# Changing a minibinder against ribose 1,5-bisphosphate phosphokinase

The target is ribose 1,5-bisphosphate phosphokinase from Neptuniibacter.

Target sequence: MQGKLFYLMGASGSGKDSLLQGCRELLHPEDRTIIAHRFITRAAGAGGENHIHLTEKEFNMREQSGLFAMHWTSHKHLYGISSEIDTWLDAGLNVIMNGSREYLSKALEQYDQLVPVMINVDSNLLKKRLINRGRETPQEIEKRLLRHETLLHEMPEETLFVDNSHSLEEGIQTLMTIIKDNDLG

Starting binder: MTPEEFREVLERRLRQSLRTVKIMGRAFMKAVRAGDFKRAAIVFKLWMRYFEPYRKKGREVINAP

The two are predicted to dock like this:
């Protein structure tokens, strides 16, 4: 029986990367769950994600060799998920990945075992988090909030929502519960 | 946004949240059956939190002009 592919989505400021890091720290081998790394042409350490950096040439070599299960472009950077996730899923391991909302429809066509997961945060709280960061202009913040609402409207009906509007611990526990107890049958 | 479009969005979000609520309920019952009452208490708190945002949004819809 194949494992499930947990496809995580969430806006900037939703806490998605912090939830993934919390899951990395809590996962035990008995959970039979692996978090896939993204391969990205963006330099490591700039955004806090634990990704694998590739030059564009290195990325293109892997892509043309059929070594990515998924790949997409976002904000002038290339993103890939290694085809090794197919081996893991076939072995009955669950896989958690950091996914693109824009790629989701393609991913759903590729994987019947895909479980879409949206990290949701109250819109007022998300606005406050973006303001407190001080990295964006008011116009950029409004654009991010609008995109967040638009993508929520477009989520497939089977999407599981994880509320991260409270403590980080509660968000991590919600996500861990979904991963561990999703296979109840 | 029309009132009908807003109802459709609210209904979709409720159905999506109910999927998570169902998983939390199953996890709560599993913890109770296993005698893991510390875990059961944690999951029960999470389970109850998923009703709060929709209760508030439902009032906004009812009270809109």
């Amino acid at each position: 029986m194949q494992g499930k592919l947990f496809y995580l989505m969430g806006a900037s400021g939703s806490g998605k990367d912090s939830l993934l890091q919390g899951c990395r720290e809590l996962l035990h081998p008995e959970d039979r769950t692996i978090i896939a790394h993204r391969f990205i042409t963006r330099a490591a350490g700039a955004g806090g994600e634990n990704h694998i950096h590739l030059t564009e040439k290195e990325f293109n070599m892997r892509e043309q060799s059929g070594l990515f299960a998924m790949h997409w472009t976002s904000h002038k950077h290339l993103y890939g998920i290694s085809s090794e996730i197919d081996t893991w899923l076939d072995a009955g391991l669950n896989v958690i990945m950091n996914g693109s909302r824009e790629y989701l429809s393609k991913a759903l066509e590729q994987y019947d075992q895909l479980v879409p997961v949206m990290i949701n945060v109250d819109s007022n709280l998300l606005k406050k988090r973006l303001i407190n960061r001080g990295r964006e202009t008011p116009q950029e913040i409004e654009k991010r909030l609008l995109r967040h609402e638009t993508l929520l409207h477009e989520m497939p009906e089977e999407t599981l929502f994880v509320d991260n509007s409270h403590s980080l611990e509660e968000g991590i526990q919600t996500l861990m519960t979904i991963i561990k107890d999703n296979d109840l049958g | 946004m029309t009132p009908e479009e807003f109802r459709e969005v609210l209904e979709r979000r409720l159905r999506q949240s109910l999927r998570t609520v169902k998983i939390m309920g199953r996890a709560f019952m599993k913890a109770v059956r296993a005698g893991d009452f510390k875990r059961a208490a944690i999951v029960f708190k999470l389970w109850m939190r998923y009703f709060e945002p929709y209760r508030k949004k439902g009032r906004e819809v009812i009270n809109a002009p």

All structures and binding effects described here are computed; none is measured.

## 1. Arg13 to Leu and Tyr50 to Glu

The starting binder is the first reference. Its Arg13 grazes target Leu152, while Tyr50 hydrogen-bonds to the backbone of target Asp163 and rests against Asp163 and Thr174. Following these changes, the binder is predicted to bind less tightly.

The mutant cannot be placed reliably on the target. Glutamate probably loses the ring's packing and repels target Asp163, although the two changes cannot be judged separately.

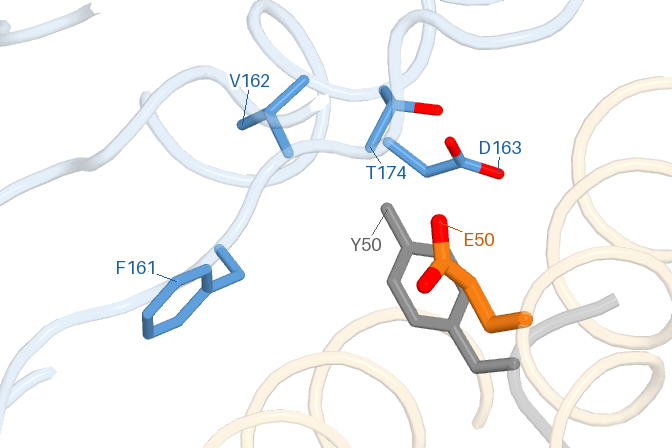
Tyr50 to Glu, with the old side chain gray, the new one orange, and target Phe161, Val162, Asp163 and Thr174 blue. In every panel, a dashed line is a polar contact in that particular model; the text goes by what most predictions agree on, which may be fewer bonds.

## 2. Lys30 to Arg

Lys30, in the binder's first helix, forms a salt bridge with target Asp181. Under this change, the modelled interface becomes neither stronger nor weaker.

Arginine keeps the bridge and also reaches target Leu184, apparently to little effect. The reference keeps lysine.

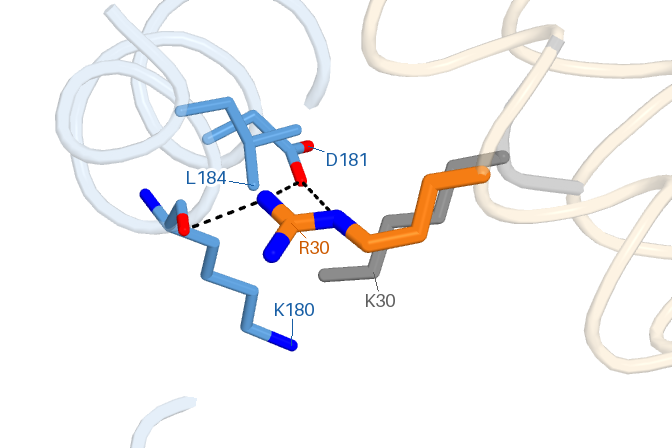
Lys30 to Arg beside target Lys180, Asp181 and Leu184.

## 3. Arg15 to Lys

Arg15, also in the first helix, lies against target Glu157 and pairs with its charge. The change is predicted to leave binding unchanged.

Lysine preserves both interactions, suggesting that either positive side chain serves. A salt bridge also appears between binder Arg39 and target Asp181, but the mutant is not carried forward.

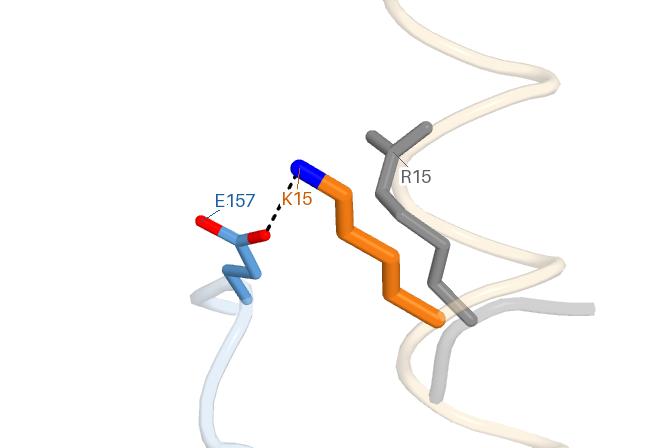
Arg15 to Lys beside target Glu157.

## 4. Arg19 to Asn and Ile23 to Asn

In the first helix, Arg19 hydrogen-bonds to the backbone of target Glu157 and touches Glu158 and Leu160. Binder Ile23 meets target Leu160 and Ile178. In silico, these changes should lower affinity.

No dependable bound structure emerges. Short, polar asparagines probably cover this hydrophobic patch poorly, though either change could be responsible. Both are dropped.

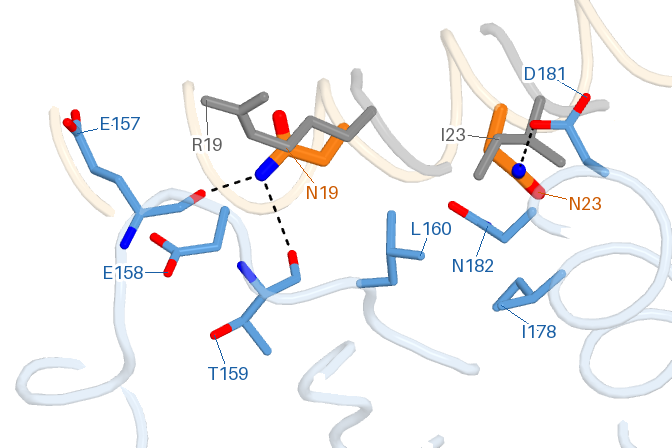
Arg19 to Asn and Ile23 to Asn near target Glu157, Glu158, Leu160 and Ile178.

## 5. Thr20 to Leu

Thr20, in the first helix, hydrogen-bonds to the backbone of target Phe161. With leucine in place, the mutant is predicted to outbind the reference.

Leu20 gives up that bond and settles against target Ile178, which binder Ile23 no longer touches. Burying a larger nonpolar side chain here plausibly outweighs a hydrogen bond that water could also supply. This mutant becomes the reference.

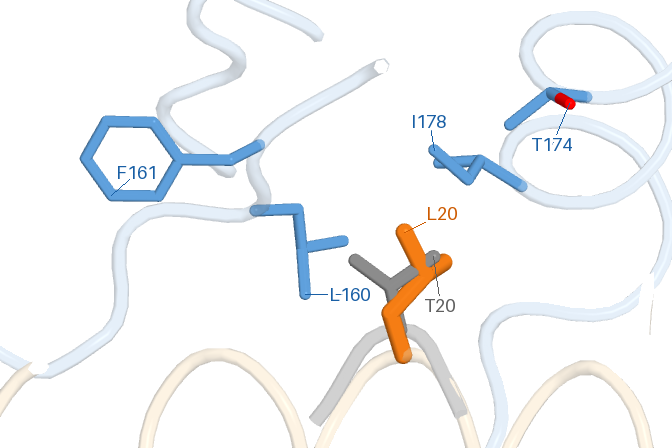
Thr20 to Leu among target Leu160, Phe161, Thr174 and Ile178.

## 6. Lys30 to Arg

In the new reference, Lys30 still pairs with target Asp181. If it is changed to arginine, the binder is expected to bind just as strongly.

Again the salt bridge survives, and an added contact with target Leu184 brings no evident benefit. Lysine stays.

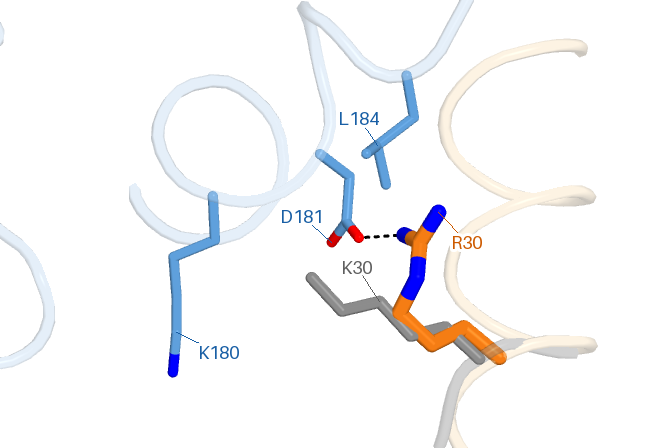
Lys30 to Arg with target Lys180, Asp181 and Leu184.

## 7. Glu11 to Arg and Lys57 to Arg

Neither Glu11 in the first helix nor Lys57 in the second touches the target consistently. Following these changes, the binder is predicted to bind far more tightly.

The arginines make no lasting contacts either, so contacts do not explain the gain. Reversing the charge at position 11 might improve long-range attraction to this acidic site, but neither change is tested alone. Both enter the reference.

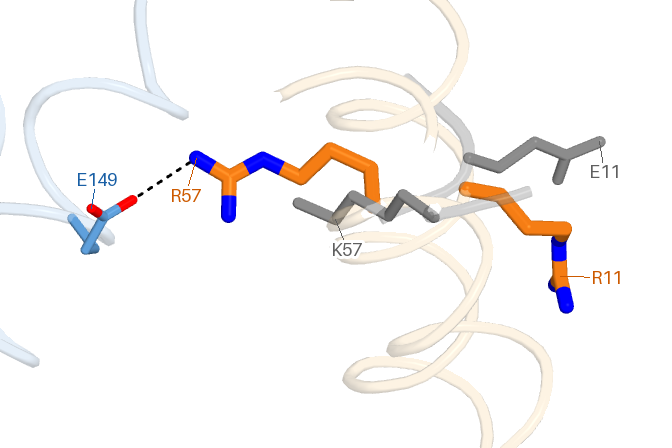
Glu11 to Arg and Lys57 to Arg, with target Glu149.

## 8. Met24 to Tyr and Tyr50 to Gln

Met24, in the first helix, rests on target Thr174 and Thr177. Tyr50, in the second, lies against target Asp163 and Thr174 and now hydrogen-bonds to both. Under these changes, the modelled interface becomes much weaker.

The mutant has no convincing placement and is set aside. A rigid ring may fit poorly where flexible methionine sits, and glutamine lacks the broad packing surface of Tyr50. Either or both could matter.

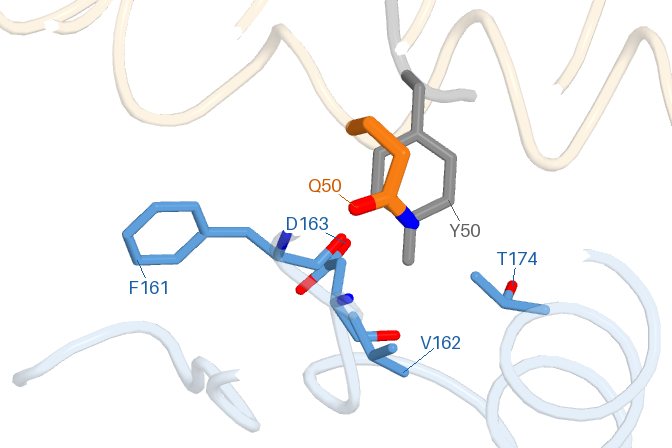
Tyr50 to Gln beside target Phe161, Val162, Asp163 and Thr174.

## 9. Glu60 to Ser

Glu60, in the second helix, has no persistent partner on the target. The change is predicted to weaken binding.

Serine has no partner either, but binder Leu20 loses a contact that it makes with target Leu160 in the reference. The effect may be indirect, since serine supports helices less well than glutamate. Removing negative charge evidently does not always help, and Glu60 stays.

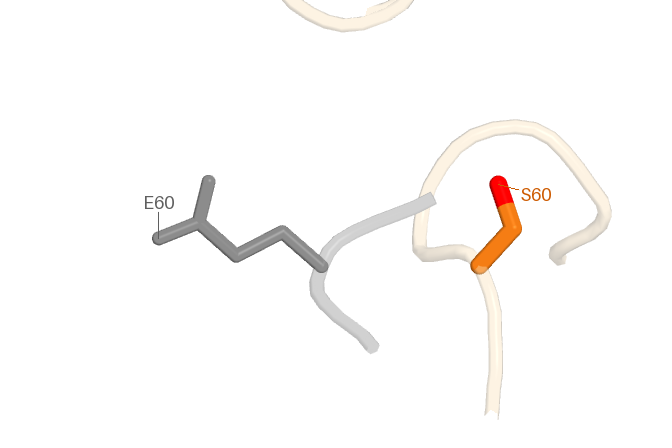
Glu60 to Ser, with the old binder laid onto the new pose and no target residue near enough to draw.

## 10. Leu46 to Val and Arg49 to Leu

In the second helix, Leu46 touches target Glu170 and Gln173, while Arg49 leans on target His166 and forms a salt bridge with Glu170. In silico, these changes should lower affinity.

Val46 meets target Thr174 instead. Leu49 touches target His166 and Glu170 but cannot form the bridge, and binder Arg39 comes close to the like charge of target Lys180. These electrostatic costs may outweigh new contacts from binder Gln16 to the target Glu157 backbone and from binder Leu20 to target Phe161. Neither change is kept.

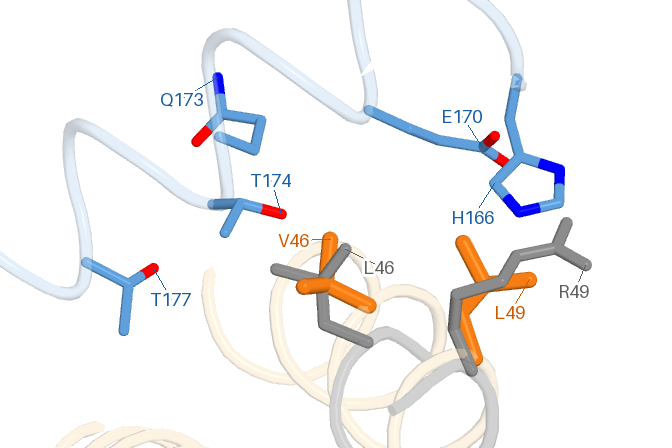
Leu46 to Val and Arg49 to Leu near target His166, Glu170, Gln173 and Thr174.

## 11. Arg39 to Lys

Arg39, in the second helix, hydrogen-bonds to target Gln173 and Thr177. With lysine in place, the mutant is predicted to match the reference.

Lysine holds no regular contact with the target, which suggests that those bonds add little net stability. The reference is unchanged.

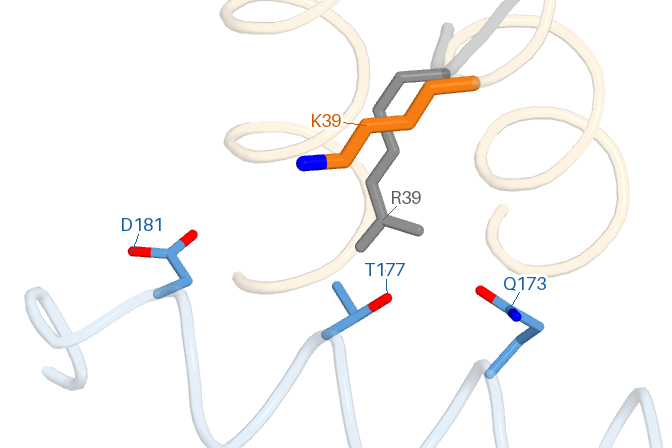
Arg39 to Lys near target Gln173, Thr177 and Asp181.

## 12. Arg15 to Met and Met24 to Tyr

Arg15 packs against target Glu157 and pairs with its charge, while Met24 covers target Thr174 and Thr177. If both are changed, the binder is expected to bind much less strongly.

The bound arrangement is uncertain, and the mutant is discarded. Methionine cannot form the salt bridge at position 15. Tyr24 again accompanies a large loss, hinting at crowding, although it is not tested alone.

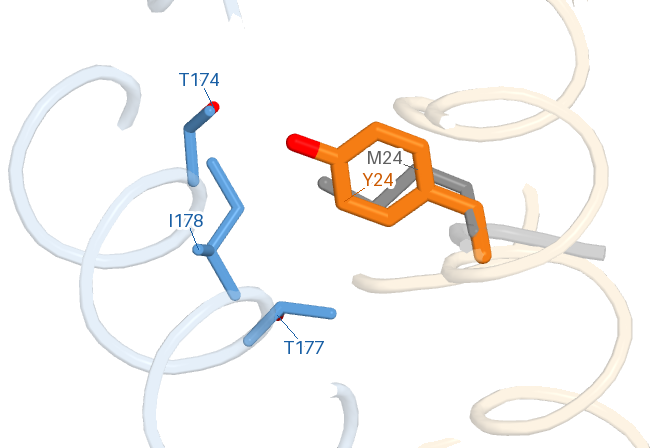
Met24 to Tyr beside target Thr174, Thr177 and Ile178.

## 13. Ile23 to Arg

Ile23 now touches target Leu160 and Leu184. Following this change, the binder is predicted to bind far less tightly.

No reliable complex is obtained. Despite the acidic residues nearby, arginine probably pays heavily for placing its charge against hydrophobic side chains. The earlier mutant containing polar Asn23 fits this reading, and isoleucine stays.

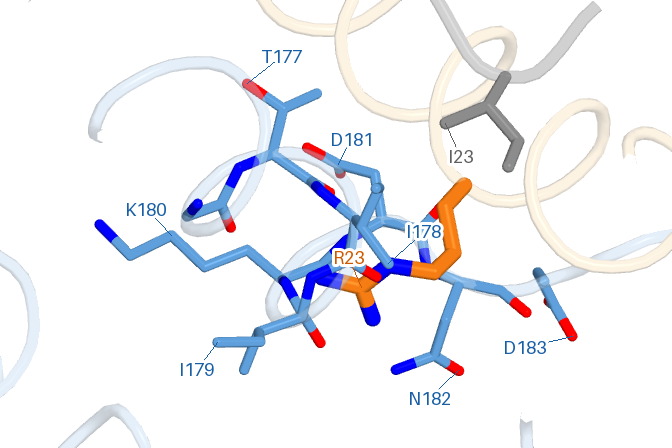
Ile23 to Arg, with the mutant laid onto the earlier design's pose beside target residues Met176 through Asp183.

## 14. Arg15 to Lys

Arg15 still lies against target Glu157 and forms a salt bridge with it. Under this change, the modelled interface becomes stronger.

Lysine makes the same contacts, so they do not account for the gain. The change is neutral in mutant 3, and its benefit may depend on the Leu20, Arg11 or Arg57 acquired since. Lys15 joins the reference.

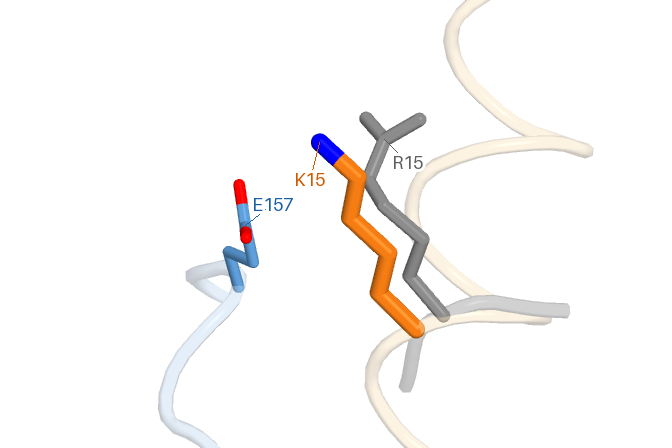
Arg15 to Lys with target Glu157.

## 15. Pro53 to Ser

Pro53 sits in the second helix, without sustained contact with the target. The change is predicted to strengthen binding.

Serine likewise has no regular partner, but contacts along the first helix shift. Binder Ile23 gains target Thr177 and Asp181, and binder Arg26 forms a salt bridge with Asp181, while binder Ala27 and Lys30 let go of that residue. Replacing proline restores a backbone hydrogen-bond donor, which may relax the second helix and reseat the binder. Ser53 is carried forward.

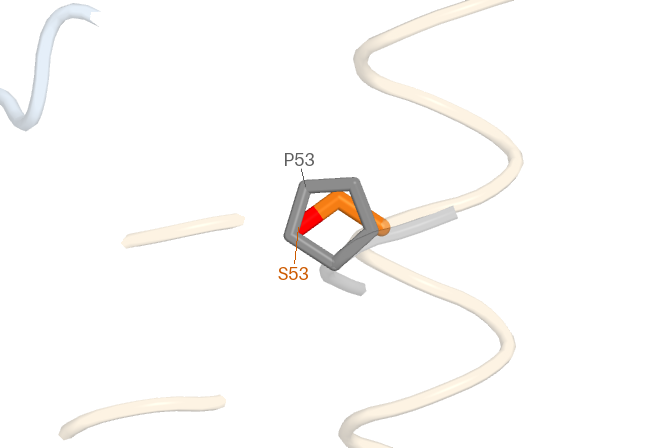
Pro53 to Ser, with no target residue close enough to show.

## 16. Leu20 to Thr and Met24 to Phe

Leu20 nestles against target Leu160 and Ile178, and Met24 against target Thr174 and Thr177. In silico, these changes should lower affinity sharply.

Thr20 only brushes target Leu160 and Phe161, while Phe24 retains methionine's partners. Binder Ile23 loses target Thr177 and Ile178, and target Asp181 trades its bridge to binder Arg26 for contacts with Ala27 and Lys30. Lost leucine packing is a likely contributor, given mutant 5, and the ring at position 24 may also displace the helix. The reference stands.

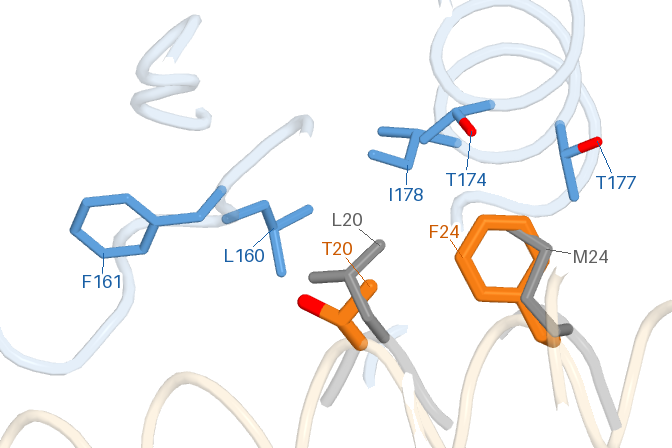
Leu20 to Thr and Met24 to Phe among target Leu160, Phe161, Thr174, Thr177 and Ile178.

## The resulting design and the target's preferences

The best design is mutant 15, which is predicted to bind far better than the starting binder. It carries Glu11 to Arg, Arg15 to Lys, Thr20 to Leu, Pro53 to Ser and Lys57 to Arg.

Final binder: MTPEEFREVLRRRLKQSLRLVKIMGRAFMKAVRAGDFKRAAIVFKLWMRYFESYRKRGREVINAP

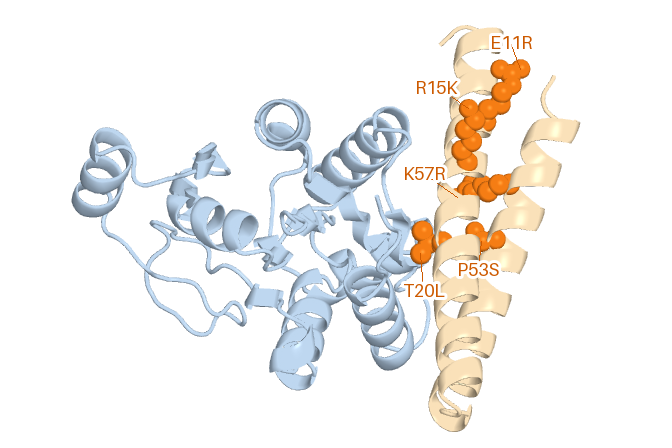
The whole final complex, with the target pale blue, the binder pale orange and side chains that differ from the start as orange spheres.

The predictions favor an aliphatic center on the binder's first helix, where Leu20, Ile23 and Met24 cover target Leu160, Thr174, Thr177, Ile178 and Leu184, flanked by the long side chain of binder Arg19. On the second helix, they favor keeping Leu46 against target Glu170 and Gln173, and aromatic Tyr50 against target Asp163 and Thr174. The evidence for positions 19, 24, 46, 49 and 50 comes only from paired changes.

Around this center, the favored design sets positive side chains against the target's acids: Lys15 with Glu157, Arg26 with Asp181 and Asp183, and Arg49 with Glu170. Binder positions 30 and 39 accept lysine or arginine where tested. Away from direct contact, the predictions favor Arg11 together with Arg57, serine over proline at 53, and glutamate over serine at 60.

They argue against a small polar residue at binder position 20 and a polar or charged one at 23. More tentatively, they disfavor aromatic rings at 24, glutamate or glutamine at 50, and loss of the positive charge at 15 or 49.